# Side-chain replacements in a nanobody against a DUF493 protein

The target is a DUF493 domain-containing protein from Gammaproteobacteria.

Target sequence: MSNDTLLEFPCEFPIKMMGKDTDEFHATARALVEKHTGPLDDTRIQTAQSRNGRFVSITVTVEAVSQQQLDAIYTDVSAHEAVLMAL

Starting nanobody, numbered sequentially along the chain: QVQLVESGGGSVQAGGSLRLSCAASGSLSSFLTKAWFRQAPGKGREGVAVIGLRTYYADAVKGRFTISQDNAKNTLYLQMNSLKPEDTAMYYCAAVKAYISYYYWQEPENYDYWGQGTQVTVSS

Folding the sequences together gives this model.
Amino acid sequence: MSNDTLLEFPCEFPIKMMGKDTDEFHATARALVEKHTGPLDDTRIQTAQSRNGRFVSITVTVEAVSQQQLDAIYTDVSAHEAVLMAL
Amino acid sequence: QVQLVESGGGSVQAGGSLRLSCAASGSLSSFLTKAWFRQAPGKGREGVAVIGLRTYYADAVKGRFTISQDNAKNTLYLQMNSLKPEDTAMYYCAAVKAYISYYYWQEPENYDYWGQGTQVTVSS
Repeated sequence: MSNDTLLEFPCEFPIKMMGKDTDEFHATARALVEKHTGPLDDTRIQTAQSRNGRFVSITVTVEAVSQQQLDAIYTDVSAHEAVLMAL
Repeated sequence: QVQLVESGGGSVQAGGSLRLSCAASGSLSSFLTKAWFRQAPGKGREGVAVIGLRTYYADAVKGRFTISQDNAKNTLYLQMNSLKPEDTAMYYCAAVKAYISYYYWQEPENYDYWGQGTQVTVSS
């Protein structure tokens, strides 16, 4: 299970990823999620400063269709060198 | 608010075993990543074992140490077998409310909650 046991699918689910503010991280964060959801429009992606400004937070909001889909996304995200943390 | 308290340290001869415990004052399951670190005198804190989406170990302890948790008892454990003098260190419990990527789990700055440590001394 991911970090939420009350989910009913389909649902809007924010996946927050943190990493260095580089073009590569921005592209990677989107790609890791799109591998499991298909193409996402730009309105689903938000960027913010994180951890005293040394990192960027990228939140990708998906229409999650199952717990299996969310678990697969978090597995890929947490295994990638560009990603520091995910929430 | 949440406190982590380690126990179970002590002195043991090489080849022996110890089990460390880390009791959480709040819910241990609210932390998505929990880890053990250790620090020998004059050295930096080094990651030993982590439990999150997956479980990882430092190369120096693979096959000898086992991290586990008991959510009913709100406690994180480190079973240490086949102890060596180089395992002598202060051992710390650490936690954070996010999944840390496995590339960065050994970096102490990525953890927000820390215990005060428990000393492990392994004599030859």

Every structure and change in binding here is computed, not measured.

## Step 1: N110→S

If N110→S were made in the binder's CDR3, binding would probably be severely compromised. N110 rests against M85, on a target strand, and with serine the binder cannot be placed reliably. The shorter side chain may fall short of that surface. The starting design remains the template, meaning the best design so far and the basis for the next step.

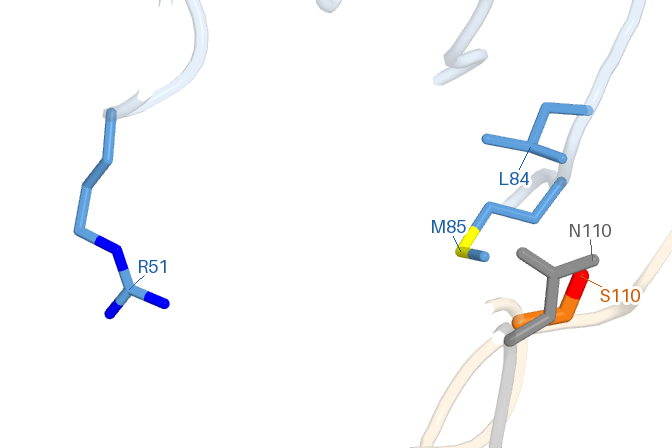
N110→S near target R51, L84 and M85, with the old side chain gray, the new one orange and target residues blue. Each close-up shows one of several predicted models, with close polar atoms joined by dashes; the text goes by what most predictions agree on, which may be fewer bonds.

## Step 2: S101→L and Y102→G

The S101→L, Y102→G variant is predicted to bind far worse than the template. In CDR3, S101 hydrogen-bonds to the backbone of target S78, H80 and V83, while the main chains of S101 and Y102 bond to those of target L84 and S78, respectively. The variant has no dependable pose. Leucine lacks serine's hydroxyl and glycine may loosen the loop, but their effects cannot be separated.

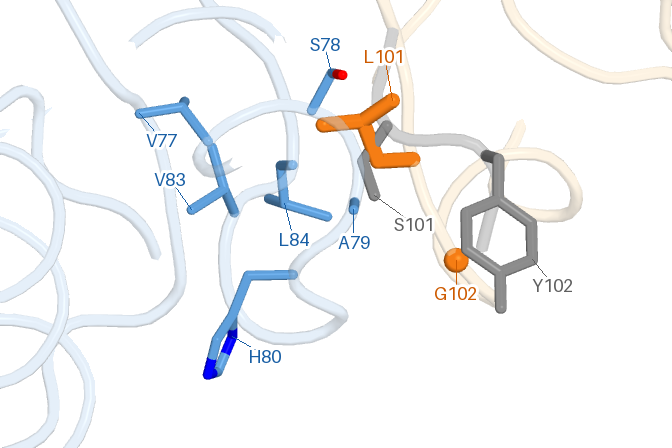
S101→L and Y102→G beside target S78, H80, V83 and L84.

## Step 3: S101→I and Y102→Q

Judged against the template, the S101→I, Y102→Q variant's modelled hold is much looser. The same hydrogen bonds are at stake, and no trustworthy pose emerges. This pair fares badly without any glycine, so suspicion falls on replacing the small, polar serine, although losing the tyrosine ring could also matter.

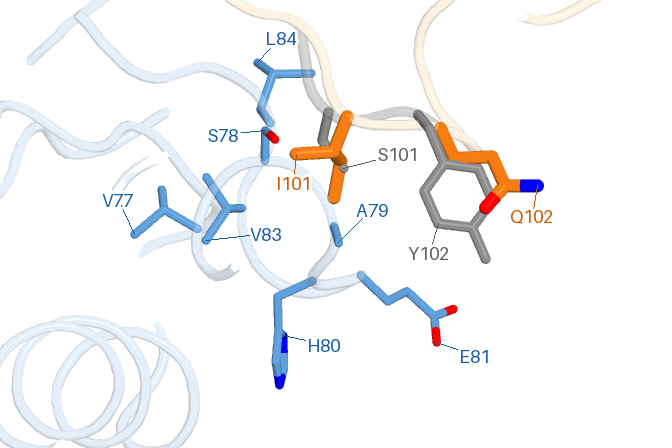
S101→I and Y102→Q laid onto the earlier design's pose, with target S78, H80, V83 and L84.

## Step 4: Y99→M

The Y99→M variant is one to drop, as it is predicted to bind worse. Y99, in CDR3, leans on Y74 of a target helix and shares a main-chain hydrogen bond with target A86. Flexible methionine may be a less settled partner for Y74, though the pose is too uncertain to show it.

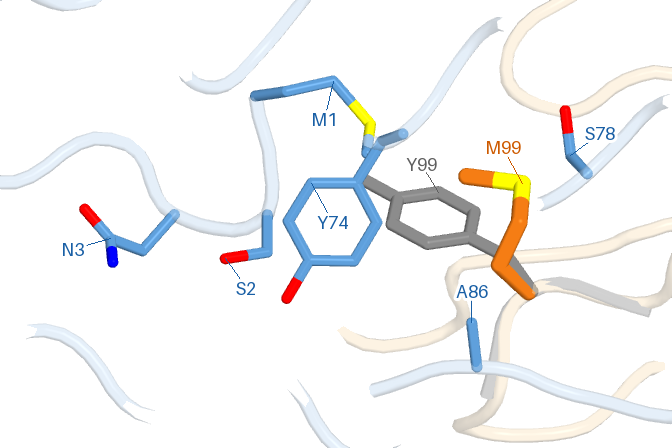
Y99→M with target Y74, S78 and A86.

## Step 5: Y99→I

Against the target, the Y99→I variant is expected to perform far better than the template, and it becomes the new one. Isoleucine keeps both the packing against target Y74 and the main-chain bond to target A86, so the contacts alone don't explain the gain. Unlike tyrosine and methionine, it is β-branched, which may steady an extended backbone beside the target strand.

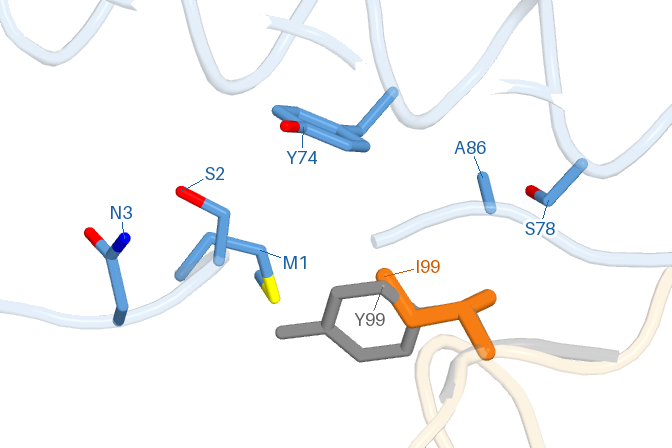
Y99→I with target Y74, S78 and A86.

## Step 6: L53→E and A98→N

With L53→E and A98→N on the binder, computed affinity falls sharply. In the template, L53 of CDR2 touches target M1, and A98 of CDR3 lies against target M85 and L87. The variant cannot be positioned with confidence. Both replacements bring polar groups to greasy partners, so either could be responsible.

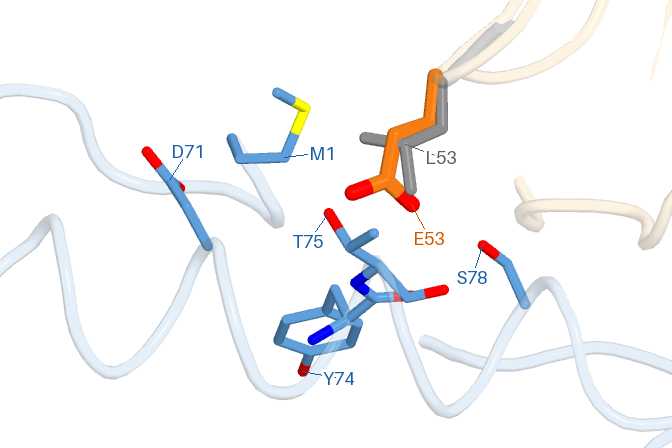
L53→E laid onto the earlier design's pose, near target M1, D71 and Y74.

## Step 7: Y104→K

If Y104→K were made, binding would be expected to suffer badly. Y104, in CDR3, covers target V83 and L84 and hydrogen-bonds to the backbone of target E81. There is no reliable pose for the variant, but a flexible, charged lysine is plausibly a poor substitute for a broad ring on those hydrophobic residues.

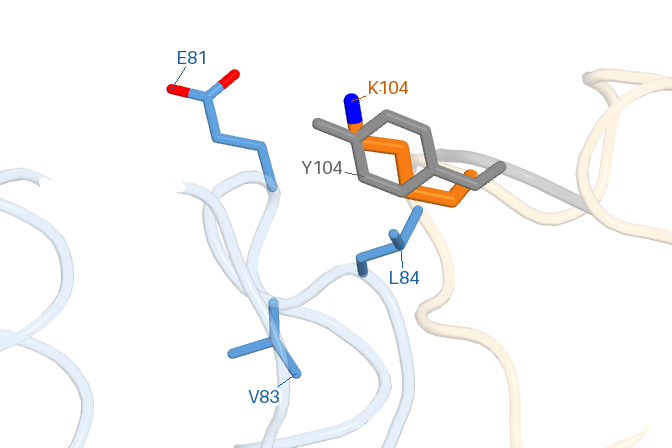
Y104→K next to target E81, V83 and L84.

## Step 8: Y103→A

Compared with the template, the Y103→A variant's predicted binding is far worse. Y103, also in CDR3, spans target A79, H80 and E81, where the helix gives way to a loop. With alanine the binder's placement becomes uncertain, presumably because a methyl group cannot cover that stretch.

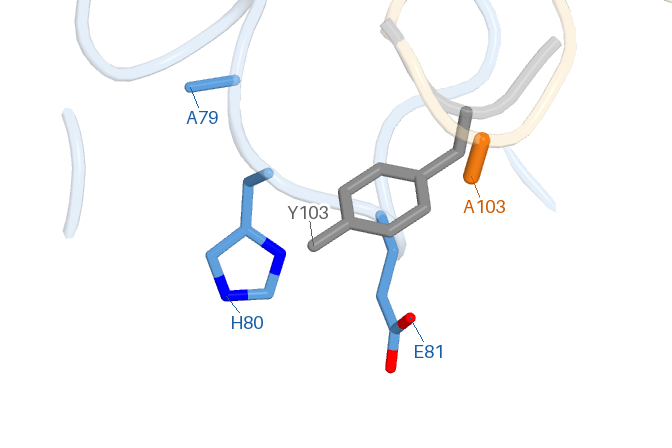
Y103→A alongside target A79, H80 and E81.

## Step 9: R54→L

The R54→L variant's modelled hold is neither noticeably firmer nor looser, so the template keeps arginine. R54, in CDR2, only grazes target T75, and leucine finds no lasting partner. Losing the charge at little cost suggests that this position is peripheral.

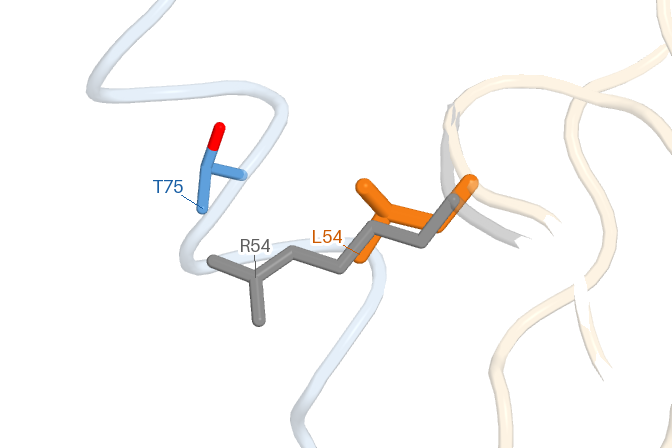
R54→L near target T75.

## Step 10: S101→A

The S101→A variant is dropped, with weaker predicted binding. Alanine keeps the main-chain bond to target L84 and nestles against target S78, V83 and L84, while binder I99 gains contact with target A86. What disappears is serine's hydrogen bonding to the backbone of target S78, H80 and V83. Since alanine adds no bulk, this points to the hydroxyl itself being valuable.

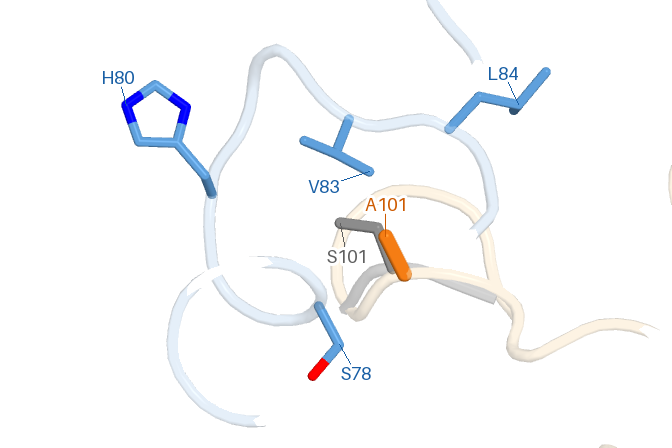
S101→A among target S78, H80, V83 and L84.

## Step 11: L32→F and S101→L

The L32→F, S101→L variant is predicted to perform far worse than the template. L32, in CDR1, only brushes target M1, S2 and L87, whereas S101 is closely tied to the target backbone. No convincing pose remains. It is tempting to blame the lost hydroxyl alone, but this pair cannot clear the phenylalanine.

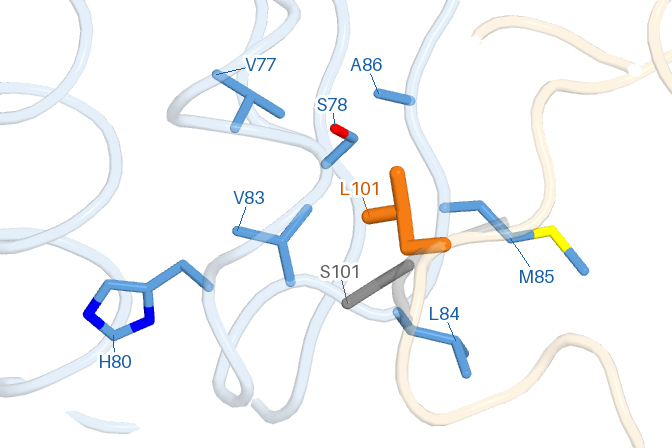
S101→L among target S78, H80, V83 and L84.

## Step 12: S101→A and Y103→M

With S101→A and Y103→M on the binder, predicted affinity decreases greatly. A101 keeps contact with target S78 and the main-chain bond to target L84, but loses serine's other hydrogen bonds. M103 reaches only target E81, giving up A79 and H80. The loss exceeds that of S101→A alone, suggesting that methionine cannot replace the ring's coverage.

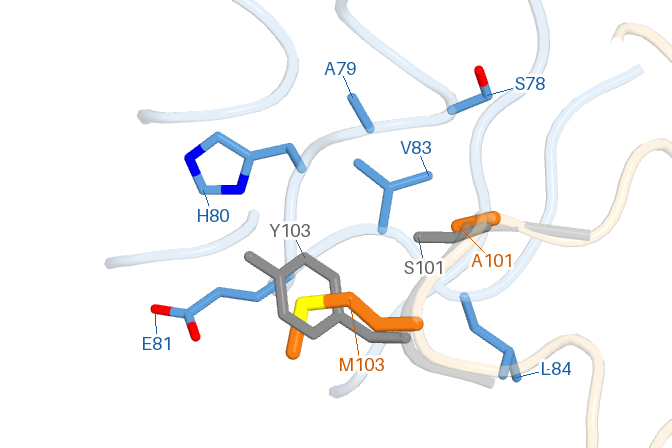
S101→A and Y103→M with target S78, A79, H80, E81 and L84.

## Step 13: L32→F

If L32→F were made alone, binding is predicted to be heavily compromised. Leucine's faint contacts with target M1, S2 and L87 don't explain this, and the variant offers no reliable pose. The larger ring might crowd the target or disturb the binder's own loops. Either way, the loss in step 11 cannot be pinned on S101→L alone.

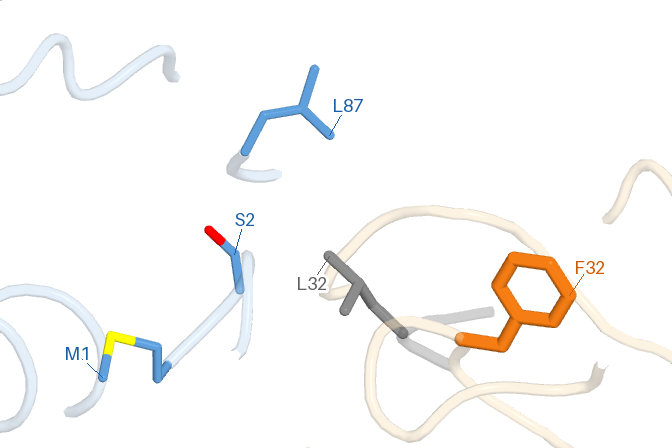
L32→F near target M1, S2 and L87.

## Step 14: A98→F and N110→L

Set against the template, the A98→F, N110→L variant's computed binding is better, and both replacements are carried forward. F98 keeps alanine's partners, target M85 and L87, and also reaches target M18. L110 rests on target L84, where asparagine met M85. Binder V96 and I99 pick up contacts with target M85 and A86, respectively.

Fuller coverage of these hydrophobic strand residues is the likely reason, though neither replacement can be credited separately.

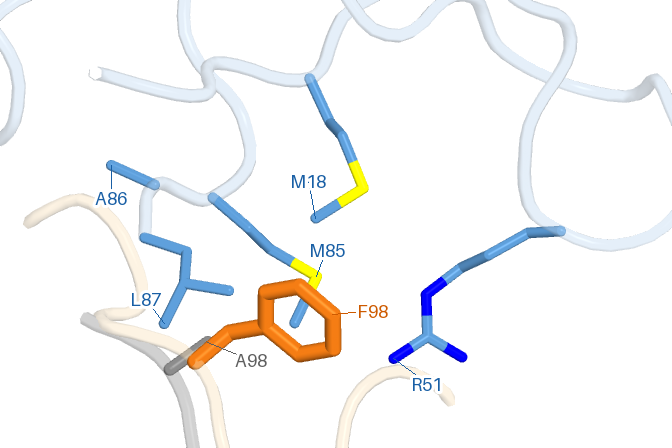
A98→F with target M18, M85, A86 and L87.

## Step 15: S101→H

Judged against the new template, the S101→H variant's predicted hold is far looser. Serine fits against target S78 and L84 while bonding to the nearby target backbone, and histidine leaves the pose unresolved. Histidine can form hydrogen bonds too, so the site seems to require small size as well as polarity.

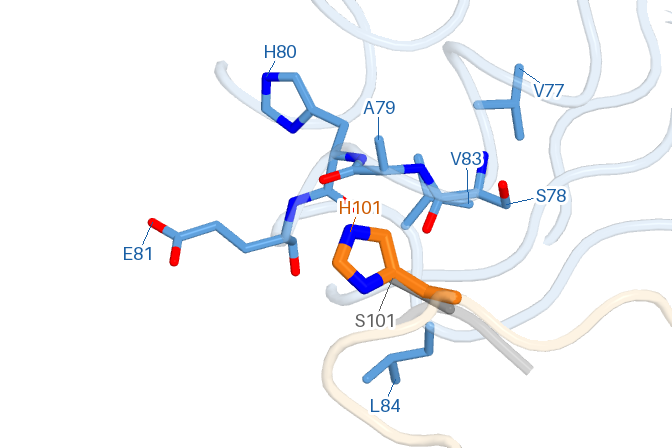
S101→H among target S78, H80, V83 and L84.

## Step 16: L53→V and Y103→S

The L53→V, Y103→S variant is discarded, as it is expected to bind far worse. L53 touches target M1 and Y74, whereas V53 meets target Y74, T75 and S78. S103 scarcely reaches target E81 and loses A79 and H80.

Binder S101 gains packing against target V83 but loses its bonds to target S78 and H80, and binder V96 leaves target M85. The Y103 ring may help hold S101 in place, although valine's share of the damage is unknown.

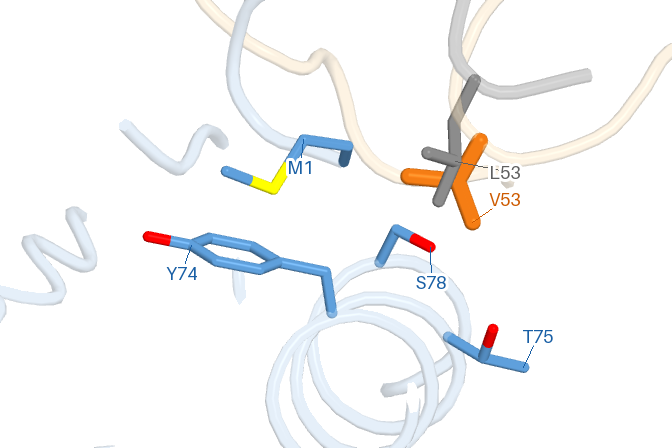
L53→V beside target M1, Y74, T75 and S78.

## Step 17: V96→F and S101→P

Against the target, the V96→F, S101→P variant is modelled as performing much worse. In the template, V96 of CDR3 touches target M85, but the variant has no credible pose. Proline removes both the hydroxyl and the backbone NH at binder position 101, which could undo its hydrogen bonding. Phenylalanine's effect is not isolated.

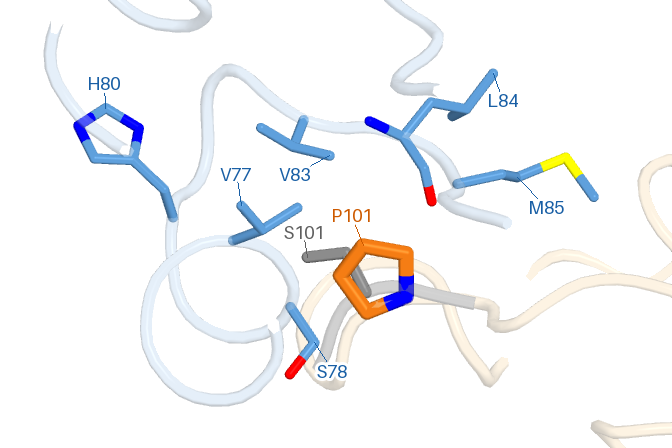
S101→P laid onto the earlier design's pose, with target S78, H80, V83 and L84.

## Step 18: V96→M

With V96→M on the binder, computed affinity roughly matches the template's, and valine stays. Methionine still meets target M85. Contact with target A86 passes from binder I99 to F98, binder I100 loses target M85, and S101 loses its bond to target H80. The packing appears to rearrange without net benefit.

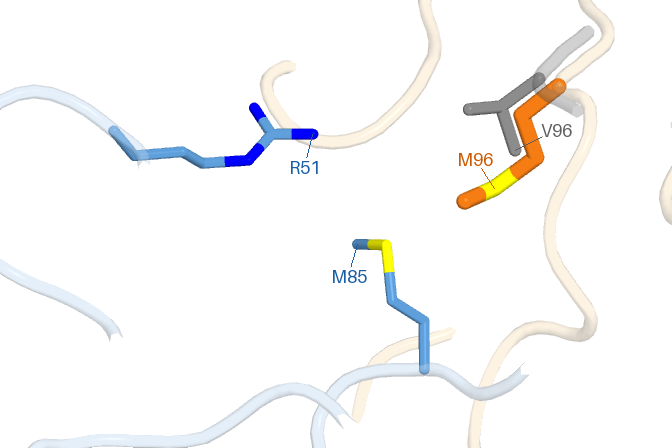
V96→M near target R51 and M85.

## Step 19: V96→L

If V96→L were made, binding would be expected to improve, so it joins the template. Leucine also rests on target M85. As with methionine, target A86 passes from binder I99 to F98 and the S101 bond to target H80 goes, but here the I100 contact is not among the losses. Leucine, longer than valine and less flexible than methionine, may fit more snugly, though the contacts don't settle it.

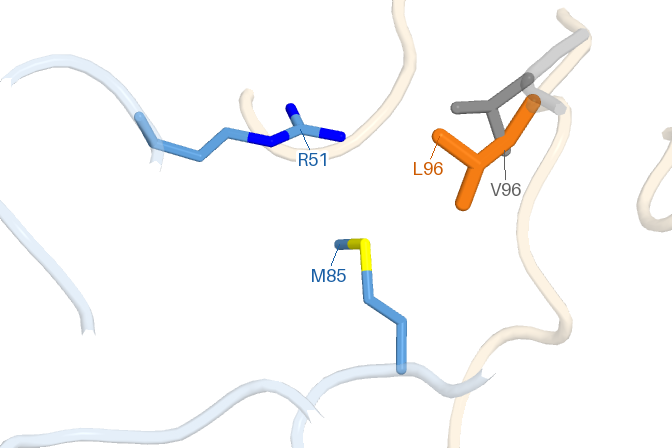
V96→L near target R51 and M85.

## The resulting design

The best design overall comes from step 19 and carries V96→L, A98→F, Y99→I and N110→L. It is predicted to bind far better than the starting nanobody.

Final sequence: QVQLVESGGGSVQAGGSLRLSCAASGSLSSFLTKAWFRQAPGKGREGVAVIGLRTYYADAVKGRFTISQDNAKNTLYLQMNSLKPEDTAMYYCAALKFIISYYYWQEPELYDYWGQGTQVTVSS

In its confidently modelled interface, binder L110 lies against target M85 and makes a backbone hydrogen bond to target R51, which also forms a salt bridge with binder D112.

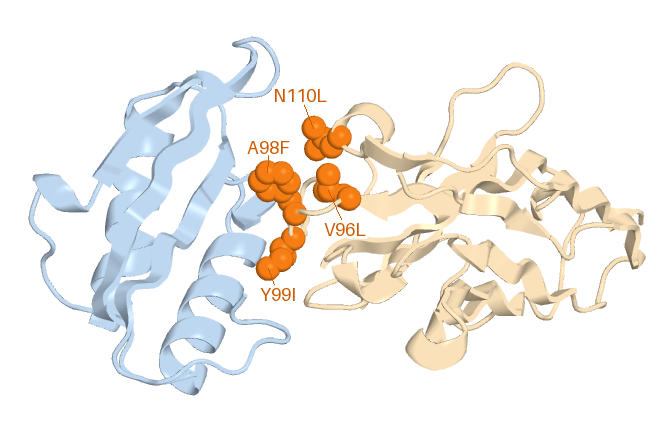
The whole final complex, with the target pale blue, the binder pale orange and side chains that differ from the start as orange spheres.

## What this target wants from a binder

The predictions favor an interface carried by CDR3, with hydrophobic side chains over target M18, M85, A86 and L87. That means leucine at binder position 96, plus F98 and L110, which were tried only together. Shape matters too: at binder position 99, facing target Y74 and A86, isoleucine beats tyrosine, while methionine trails both.

Where the target helix runs into a loop, the predictions favor a small hydrogen-bonding serine at binder position 101. Beside it, they favor tyrosines at 103 and 104, covering target A79 to E81 and V83 to L84. The main-chain bonds from binder positions 99, 101 and 102 appear in both the starting and final designs and look worth preserving.

They disfavor enlarging binder S101 or removing its hydroxyl, trimming Y103, and placing lysine at 104, serine at 110 or the polar pair E53 and N98. Light contact is no guarantee that a position is free to change: the binder tolerates R54→L, yet L32→F brings a large predicted loss.